Side-chain changes in a minibinder for a Mut7-C RNAse domain protein

The target is a Mut7-C RNAse domain-containing protein from unclassified Nitrospirota: MKFIADVMLGKLARRLRLLGLDVLYEPGFQDNEIIGLSLEQDRVILTRDRGLSKRPLAARHLLISSERVHDQLLQVLNTFRPVLDPAAFLTRCSVCNEPLKSTLKQEVRDLVPSYVYNRTNRFLKCSCCGRIYWKGNHVRNLTLPGLADQNSRPLPGADH

The starting design is an 82-residue minibinder: NPDEDGGGFLLGTPRKQQEFREVFLTVVEMQSKKQSEEQLLQFVEAIRQVDLREHDGHAEFIEELAAVLSEKVLELMAAAAQ

The predicted pose of the binder on its target:
């Protein structure tokens, strides 16, 4: 099941994408564009705009009743009960809605800061916008709090 | 619309972590109306097993999330029972 969200629902769209759901959203969408894409791509319209929901060609829609994103998300999930597969979580670019793909480290050498490239071996790429994602730095040598600067890498026996 | 969440860590900012927490608390709340405690705890365990732990900087967040979700499951089930 695929969705398209109106311009007021950017936070909702991002959260649904975190679950691996296909949700179109652009801040500049006009109502006619939303209706057209809904029909062309077989998408349910998510909107808070009563005028849009009453358009004859907007037949597949959900009128979102709350301003709170938590309640909006609950409304969508209760109404449509999409399949929530944990393996699909975090597999989409939350900005572009495209599936993320693993990429070779060598291909990103000139696309990320040198300190990231030298410390990180796994990279994901959005094919639409080209955003590169990577795993975070982990402070592996950090001693217990209160003994050393937590962001430092002390030598053995130093600073203790 | 500047890209405040540009590239980088998938859960690398407090904002991204908070969004992810809110999503899964909502999912647990929704599913608690139709699923048993055992099914909900299996769902929480499945989240811990997803590829999220491949991000070293997020291991503590993933364990915290699993604990928060498990606690929410038990709370919802206790309320429903009595």
């Amino acid at each position: 099941m695929k969705f398209i969200a109106d311009v007021m629902l950017g936070k909702l769209a991002r959260r649904l994408r975190l679950l691996g759901l296909d949700v179109l959203y652009e801040p500049g969408f006009q109502d006619n564009e939303i209706i057209g894409l809904s029909l062309e791509q077989d998408r349910v319209i998510l909107t808070r705009d009563r005028g849009l929901s009453k358009r004859p060609l907007a037949a597949r829609h959900l009128l979102i009743s709350s301003e709170r994103v938590h309640d909006q998300l609950l409304q969508v999930l209760n109404t449509f009960r999409p399949v929530l597969d944990p393996a699909a979580f975090l597999t989409r670019c939350s900005v572009c809605n495209e599936p993320l793909k693993s990429t070779l480290k060598q291909e990103v050498r000139d696309l990320v800061p040198s300190y990231v490239y030298n410390r990180t071996n796994r990279f994901l790429k959005c094919s639409c916008c080209g955003r590169i994602y990577w795993k975070g730095n982990h402070v592996r040598n950090l001693t217990l709090p209160g003994l050393a600067d937590q962001n430092s890498r002390p030598l053995p026996g130093a600073d203790h | 619309n500047p890209d405040e969440d540009g590239g980088g860590f998938l859960l690398g900012t407090p904002r991204k972590q908070q969004e992810f927490r809110e999503v899964f608390l909502t999912v647990v709340e929704m599913q608690s109306k139709k699923q048993s405690e055992e099914q909900l705890l299996q769902f929480v365990e499945a989240i811990r097993q997803v590829d999220l732990r491949e991000h070293d900087g997020h291991a503590e967040f993933i364990e915290e999330l699993a604990a928060v979700l498990s606690e929410k499951v038990l709370e919802l089930m206790a309320a429903a029972a009595q």

The target site combines hydrophobic residues in helices and loops, including Leu19, Leu73, Pro86, Phe89 and Leu90, with positively charged ones such as Arg15 and Arg81. It also includes a strand running through Ile132, Tyr133, Trp134 and Lys135 into a loop at Gly136.

All structures and outcomes here are model predictions, not experimental findings. Each variant mutates the binder and is compared with the reference, the best design so far.

What happens with F9N in the binder's N-terminal loop and I47A in helix 2?

Result: Predicted binding is reduced. Both mutations remove hydrophobic bulk, but neither design docks reliably, so contacts cannot explain the loss or assign it to either change.

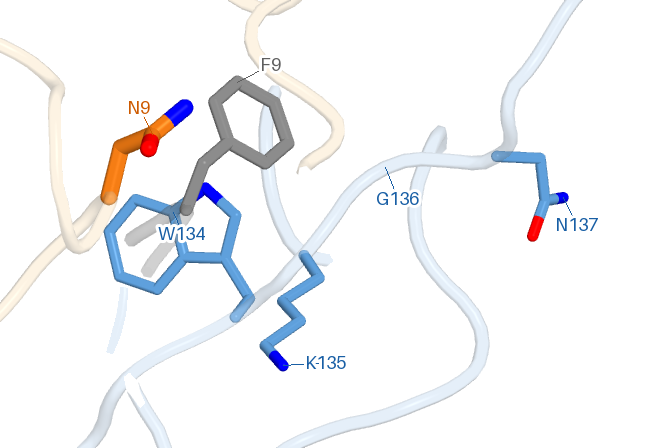
F9N near target Trp134 and Gly136, with the old side chain gray, the new one orange and target residues blue. Each close-up shows one of several predicted models, with close polar atoms joined by dashes; some don't hold up in repeat predictions, and the text doesn't count them.

What about D5T in the same loop with F20E in helix 1?

Result: The modelled interaction gets weaker. Trading an aromatic ring for a charge may be costly, but the mutations come together and there is still no dependable pose.

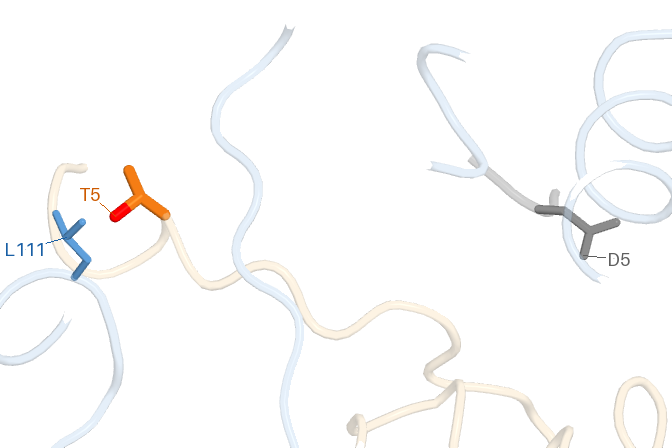
D5T near target Leu111, with the old binder laid onto the new pose.

How does D51L, in helix 2, fare?

Result: Predicted binding is greatly improved, and this variant becomes the reference. The binder now adopts a credible pose, although its Leu51 only grazes target Leu90. Leucine suits helices better than aspartate does, so the benefit may lie in the binder's own fold.

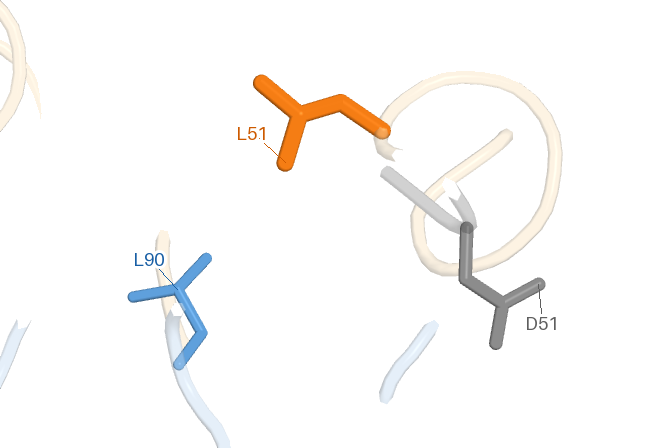
D51L near target Leu90, with the old binder laid onto the new pose.

What does V23E do in helix 1?

Result: It is predicted to weaken binding sharply. The valine rests against target Arg15, Leu19 and Leu73, whereas the glutamate variant has no reliable placement. Burying a charge beside leucines probably costs more than the nearby arginine can repay.

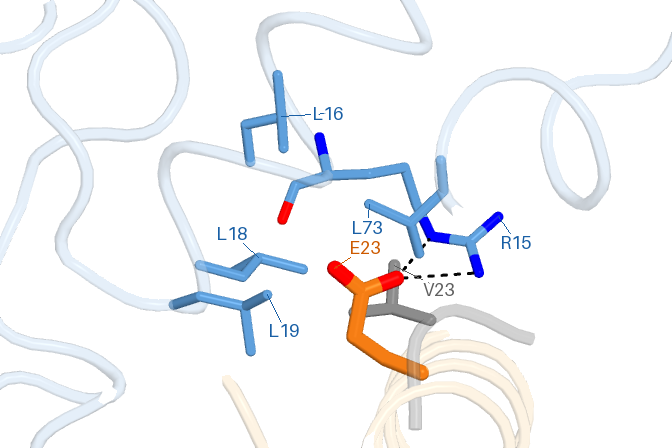
V23E among target Arg15, Leu19 and Leu73.

What follows from D56G, in the loop after helix 2?

Result: Predicted binding is essentially unchanged, so the reference stays. The aspartate brushes target Arg122 and Gly136 through His138, while glycine grazes only Asn137. A backbone hydrogen bond from binder Arg53 to target Arg122 also goes, apparently at little cost.

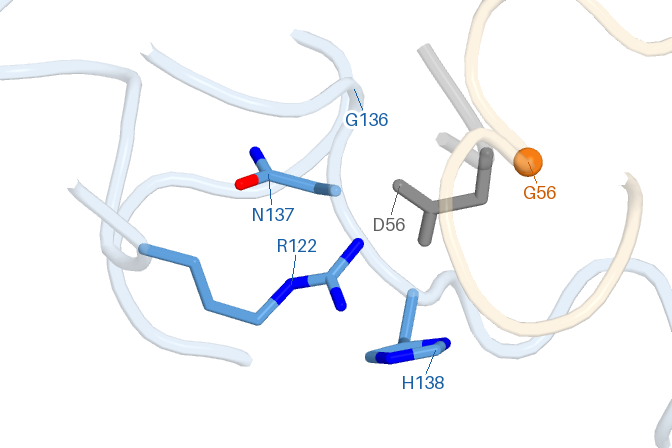
D56G with target Arg122, Gly136, Asn137 and His138.

And H55F, next door?

Result: The modelled interaction gets much weaker. Either ring lies against target Leu90 and Lys135, but with phenylalanine the pose shifts and binder Arg53 loses its bond to target Arg122. D56G tolerates losing that bond, so histidine's smaller size or polarity is more likely what matters.

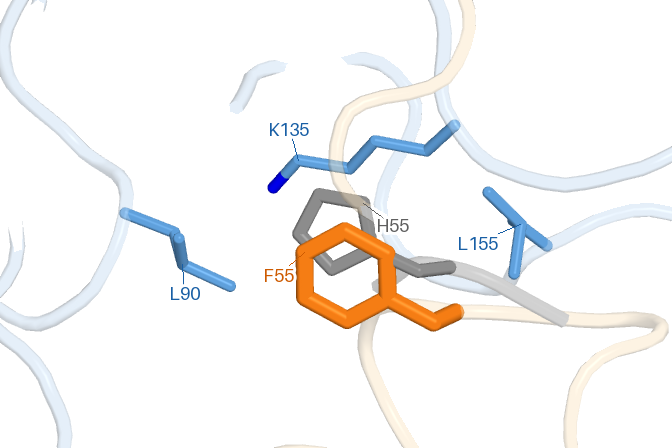
H55F with target Leu90, Lys135 and Leu155.

What is the effect of F9D, in the N-terminal loop?

Result: Predicted binding is improved, and the mutation joins D51L in the reference. Both residues contact target Trp134. Binder Asp5 loses a backbone hydrogen bond to target Arg131, and binder Phe43 and Ile47 leave target Pro86. These losses do not explain the gain, though in later models Asp9 hydrogen-bonds to the backbone of target Gly136, which may help.

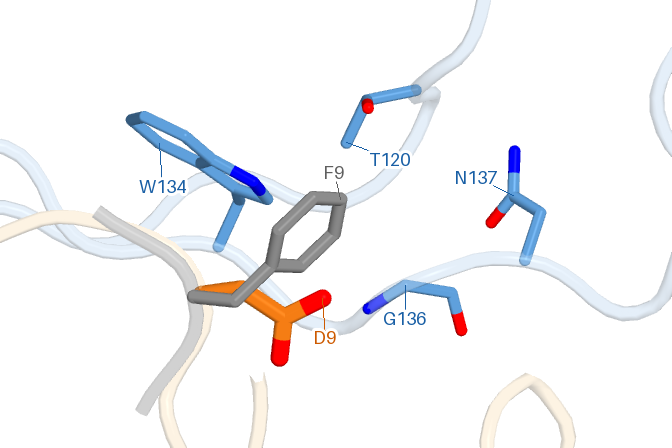
F9D near target Trp134, Gly136 and Asn137.

How do F24M and M30S behave together in helix 1?

Result: The modelled interaction gets stronger, and both are carried forward. Position 24 keeps target Phe89 but gives up Leu19, while position 30 keeps target Leu77 but gives up Asn78 and Arg81. Binder Phe20 now reaches target Phe89, and binder Phe43 and Ile47 regain Pro86, although binder Glu19 loses its salt bridge to target Arg15. Slimmer side chains may let the helices settle better, but neither mutation can be credited alone.

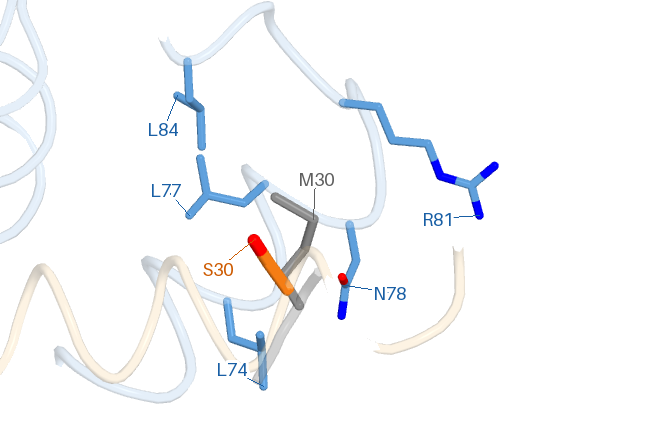
M30S near target Leu77, Asn78 and Arg81.

What does G57D do in the loop after helix 2?

Result: Predicted binding holds steady, and the reference stays. Glycine's backbone bonds to that of target Gly136. Aspartate also hydrogen-bonds there and contacts target Asn137, but binder Asp9 loses its own bond to Gly136, perhaps an even trade.

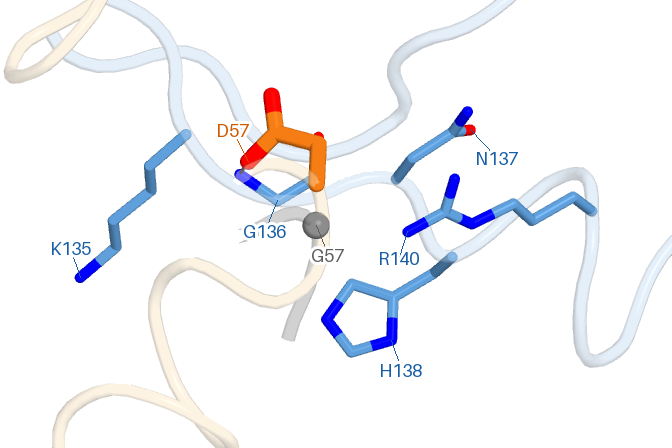
G57D beside target Gly136 and Asn137.

What about K34T, in the loop after helix 1?

Result: The modelled interaction is about the same, and the mutation is not kept. Threonine still touches target Arg81, without lysine's like charge. Binder Ser30 gains hydrogen bonds to target Asn78 and Arg81, and binder Lys33 meets Asn78, but such polar contacts may gain little over contact with water.

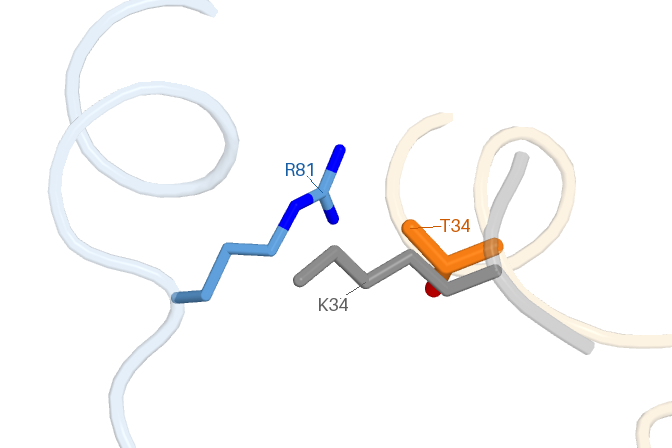
K34T beside target Arg81.

How does G8L fare in the N-terminal loop?

Result: Predicted binding is reduced. Glycine pairs its backbone with those of target Ile132 and Trp134, while leucine merely skims the strand. Binder Gly7, Asp9 and Leu10 lose their hydrogen bonds too, and new contacts with target Leu18, Leu90 and Arg122 do not compensate. The pairing probably needs glycine's small size or flexibility.

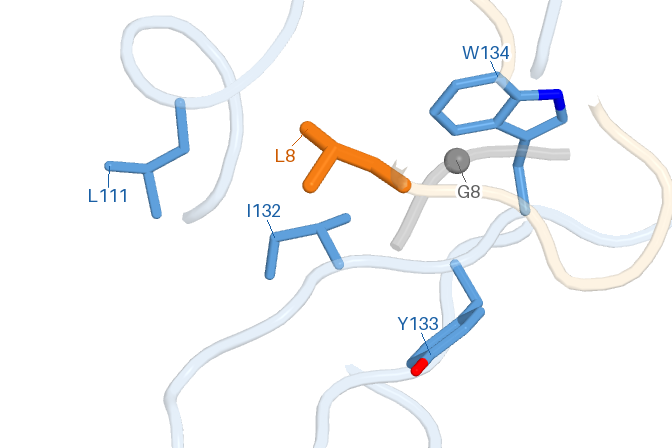
G8L near target Ile132, Tyr133 and Trp134.

Back in the loop after helix 1, what does K34R do?

Result: Predicted binding is unchanged, and lysine stays. Arginine likewise sets a positive charge against target Arg81. Taken with K34T, this suggests that charge matters little here.

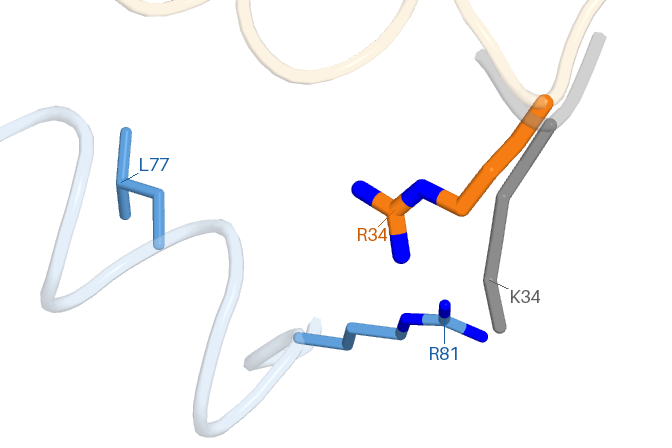
K34R with target Leu77 and Arg81.

What happens with E22L in helix 1?

Result: The modelled interaction hardly changes, so glutamate remains. Its salt bridge to target Arg15 gives way to a glancing leucine contact, suggesting that the bridge contributes little overall.

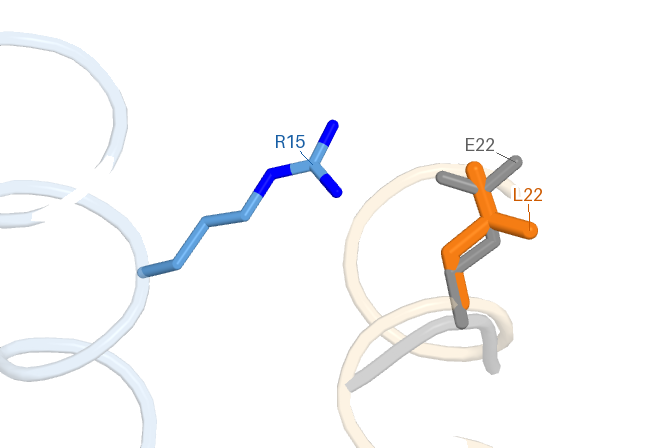
E22L beside target Arg15.

And T26V, one turn along?

Result: Predicted binding stays level, and the reference is retained. Valine keeps threonine's packing against target His70, Leu73 and Leu74, but the hydrogen bonds to His70 from this position and binder Glu29 disappear. Shape seems more important than the hydroxyl.

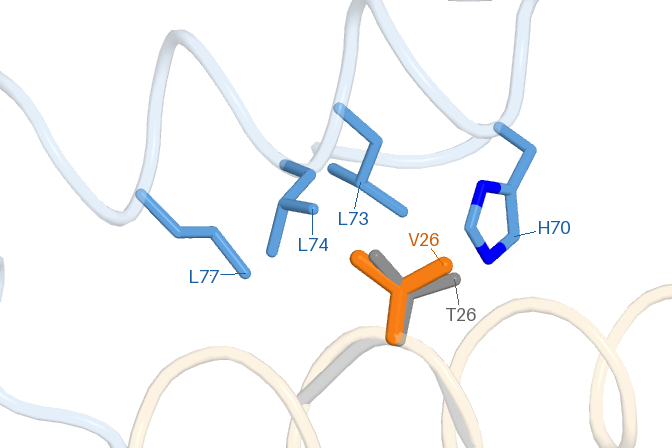
T26V among target His70, Leu73 and Leu74.

What does E4Y do near the N-terminus?

Result: It leaves predicted binding about where it was and is not kept. Neither side chain makes lasting contact with the target.

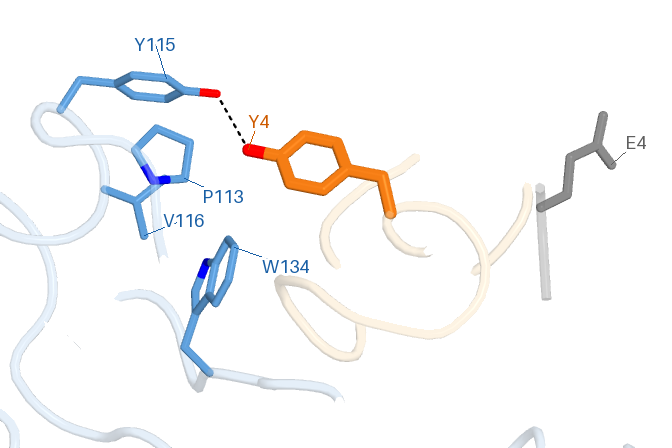
E4Y near target Pro113, Tyr115 and Trp134, with the old binder laid onto the new pose.

What about G7Y in the N-terminal loop with S30A in helix 1?

Result: The modelled interaction is much the same, and neither is adopted. Tyrosine exchanges glycine's backbone hydrogen bond to target Tyr133 for packing against Trp134, while alanine, like serine, touches target Leu77. Binder Asp5 gains contact with target Arg14 as binder Glu19 loses it with Arg15. These effects may cancel.

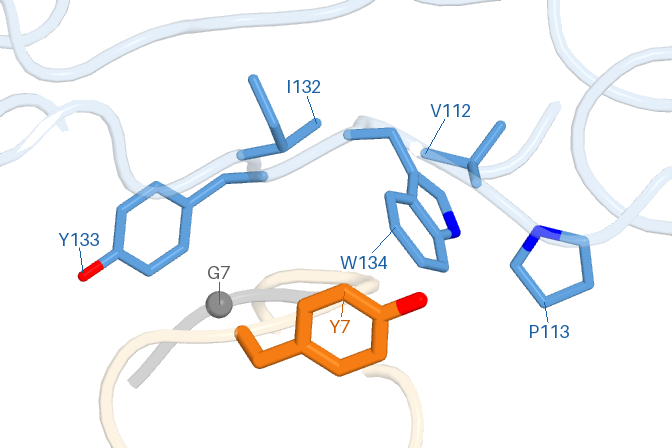
G7Y near target Ile132, Tyr133 and Trp134.

How does the charge reversal E19R fare in helix 1?

Result: Predicted binding is effectively unchanged, and the reference stands. Arginine keeps glutamate's contacts with target Arg15 and Leu18, but loses the salt bridge to Arg14 and puts like charge near Arg15. Binder Glu22 loses its salt bridge and Gly57 its backbone bond. New packing, of binder Val50 with target Ala87 and binder His58 with target Gly136, may offset this.

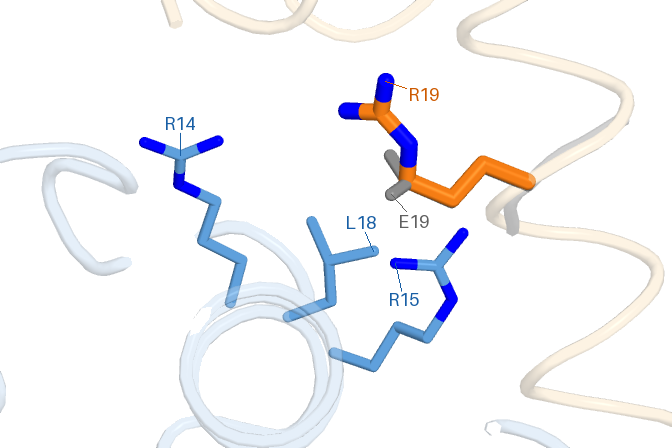
E19R with target Arg14, Arg15 and Leu18.

The best design carries F9D, F24M, M30S and D51L, and is predicted to bind far better than the start: NPDEDGGGDLLGTPRKQQEFREVMLTVVESQSKKQSEEQLLQFVEAIRQVLLREHDGHAEFIEELAAVLSEKVLELMAAAAQ

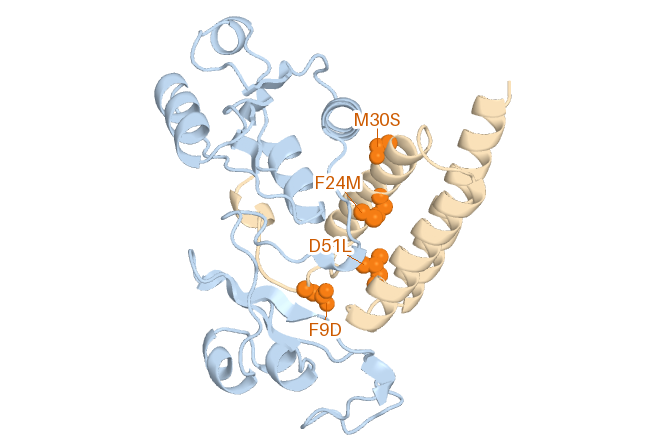
The final complex, with the target pale blue, the binder pale orange and side chains that differ from the start as orange spheres.

For this target, the predictions favor a hydrophobic helical face. Binder Val23 and Val27 meet target Leu19, binder Phe20 and Met24 meet Phe89, and binder Phe43, Ile47 and Val50 cover Pro86. Position 26 accepts threonine or valine, and leucine is much preferred to aspartate at 51. Methionine at 24 is favored in combination with a small residue at 30.

They also favor a loop that pairs with the target's strand through the backbones of binder Gly8 and Leu10, with aspartate at 9, along with histidine at 55 against target Leu90 and Lys135. The changes to avoid are a negative charge at 23, a bulky residue at 8 and phenylalanine at 55. The charges at binder positions 19, 22, 34 and 56 can each be altered with little predicted effect, despite the arginines they face.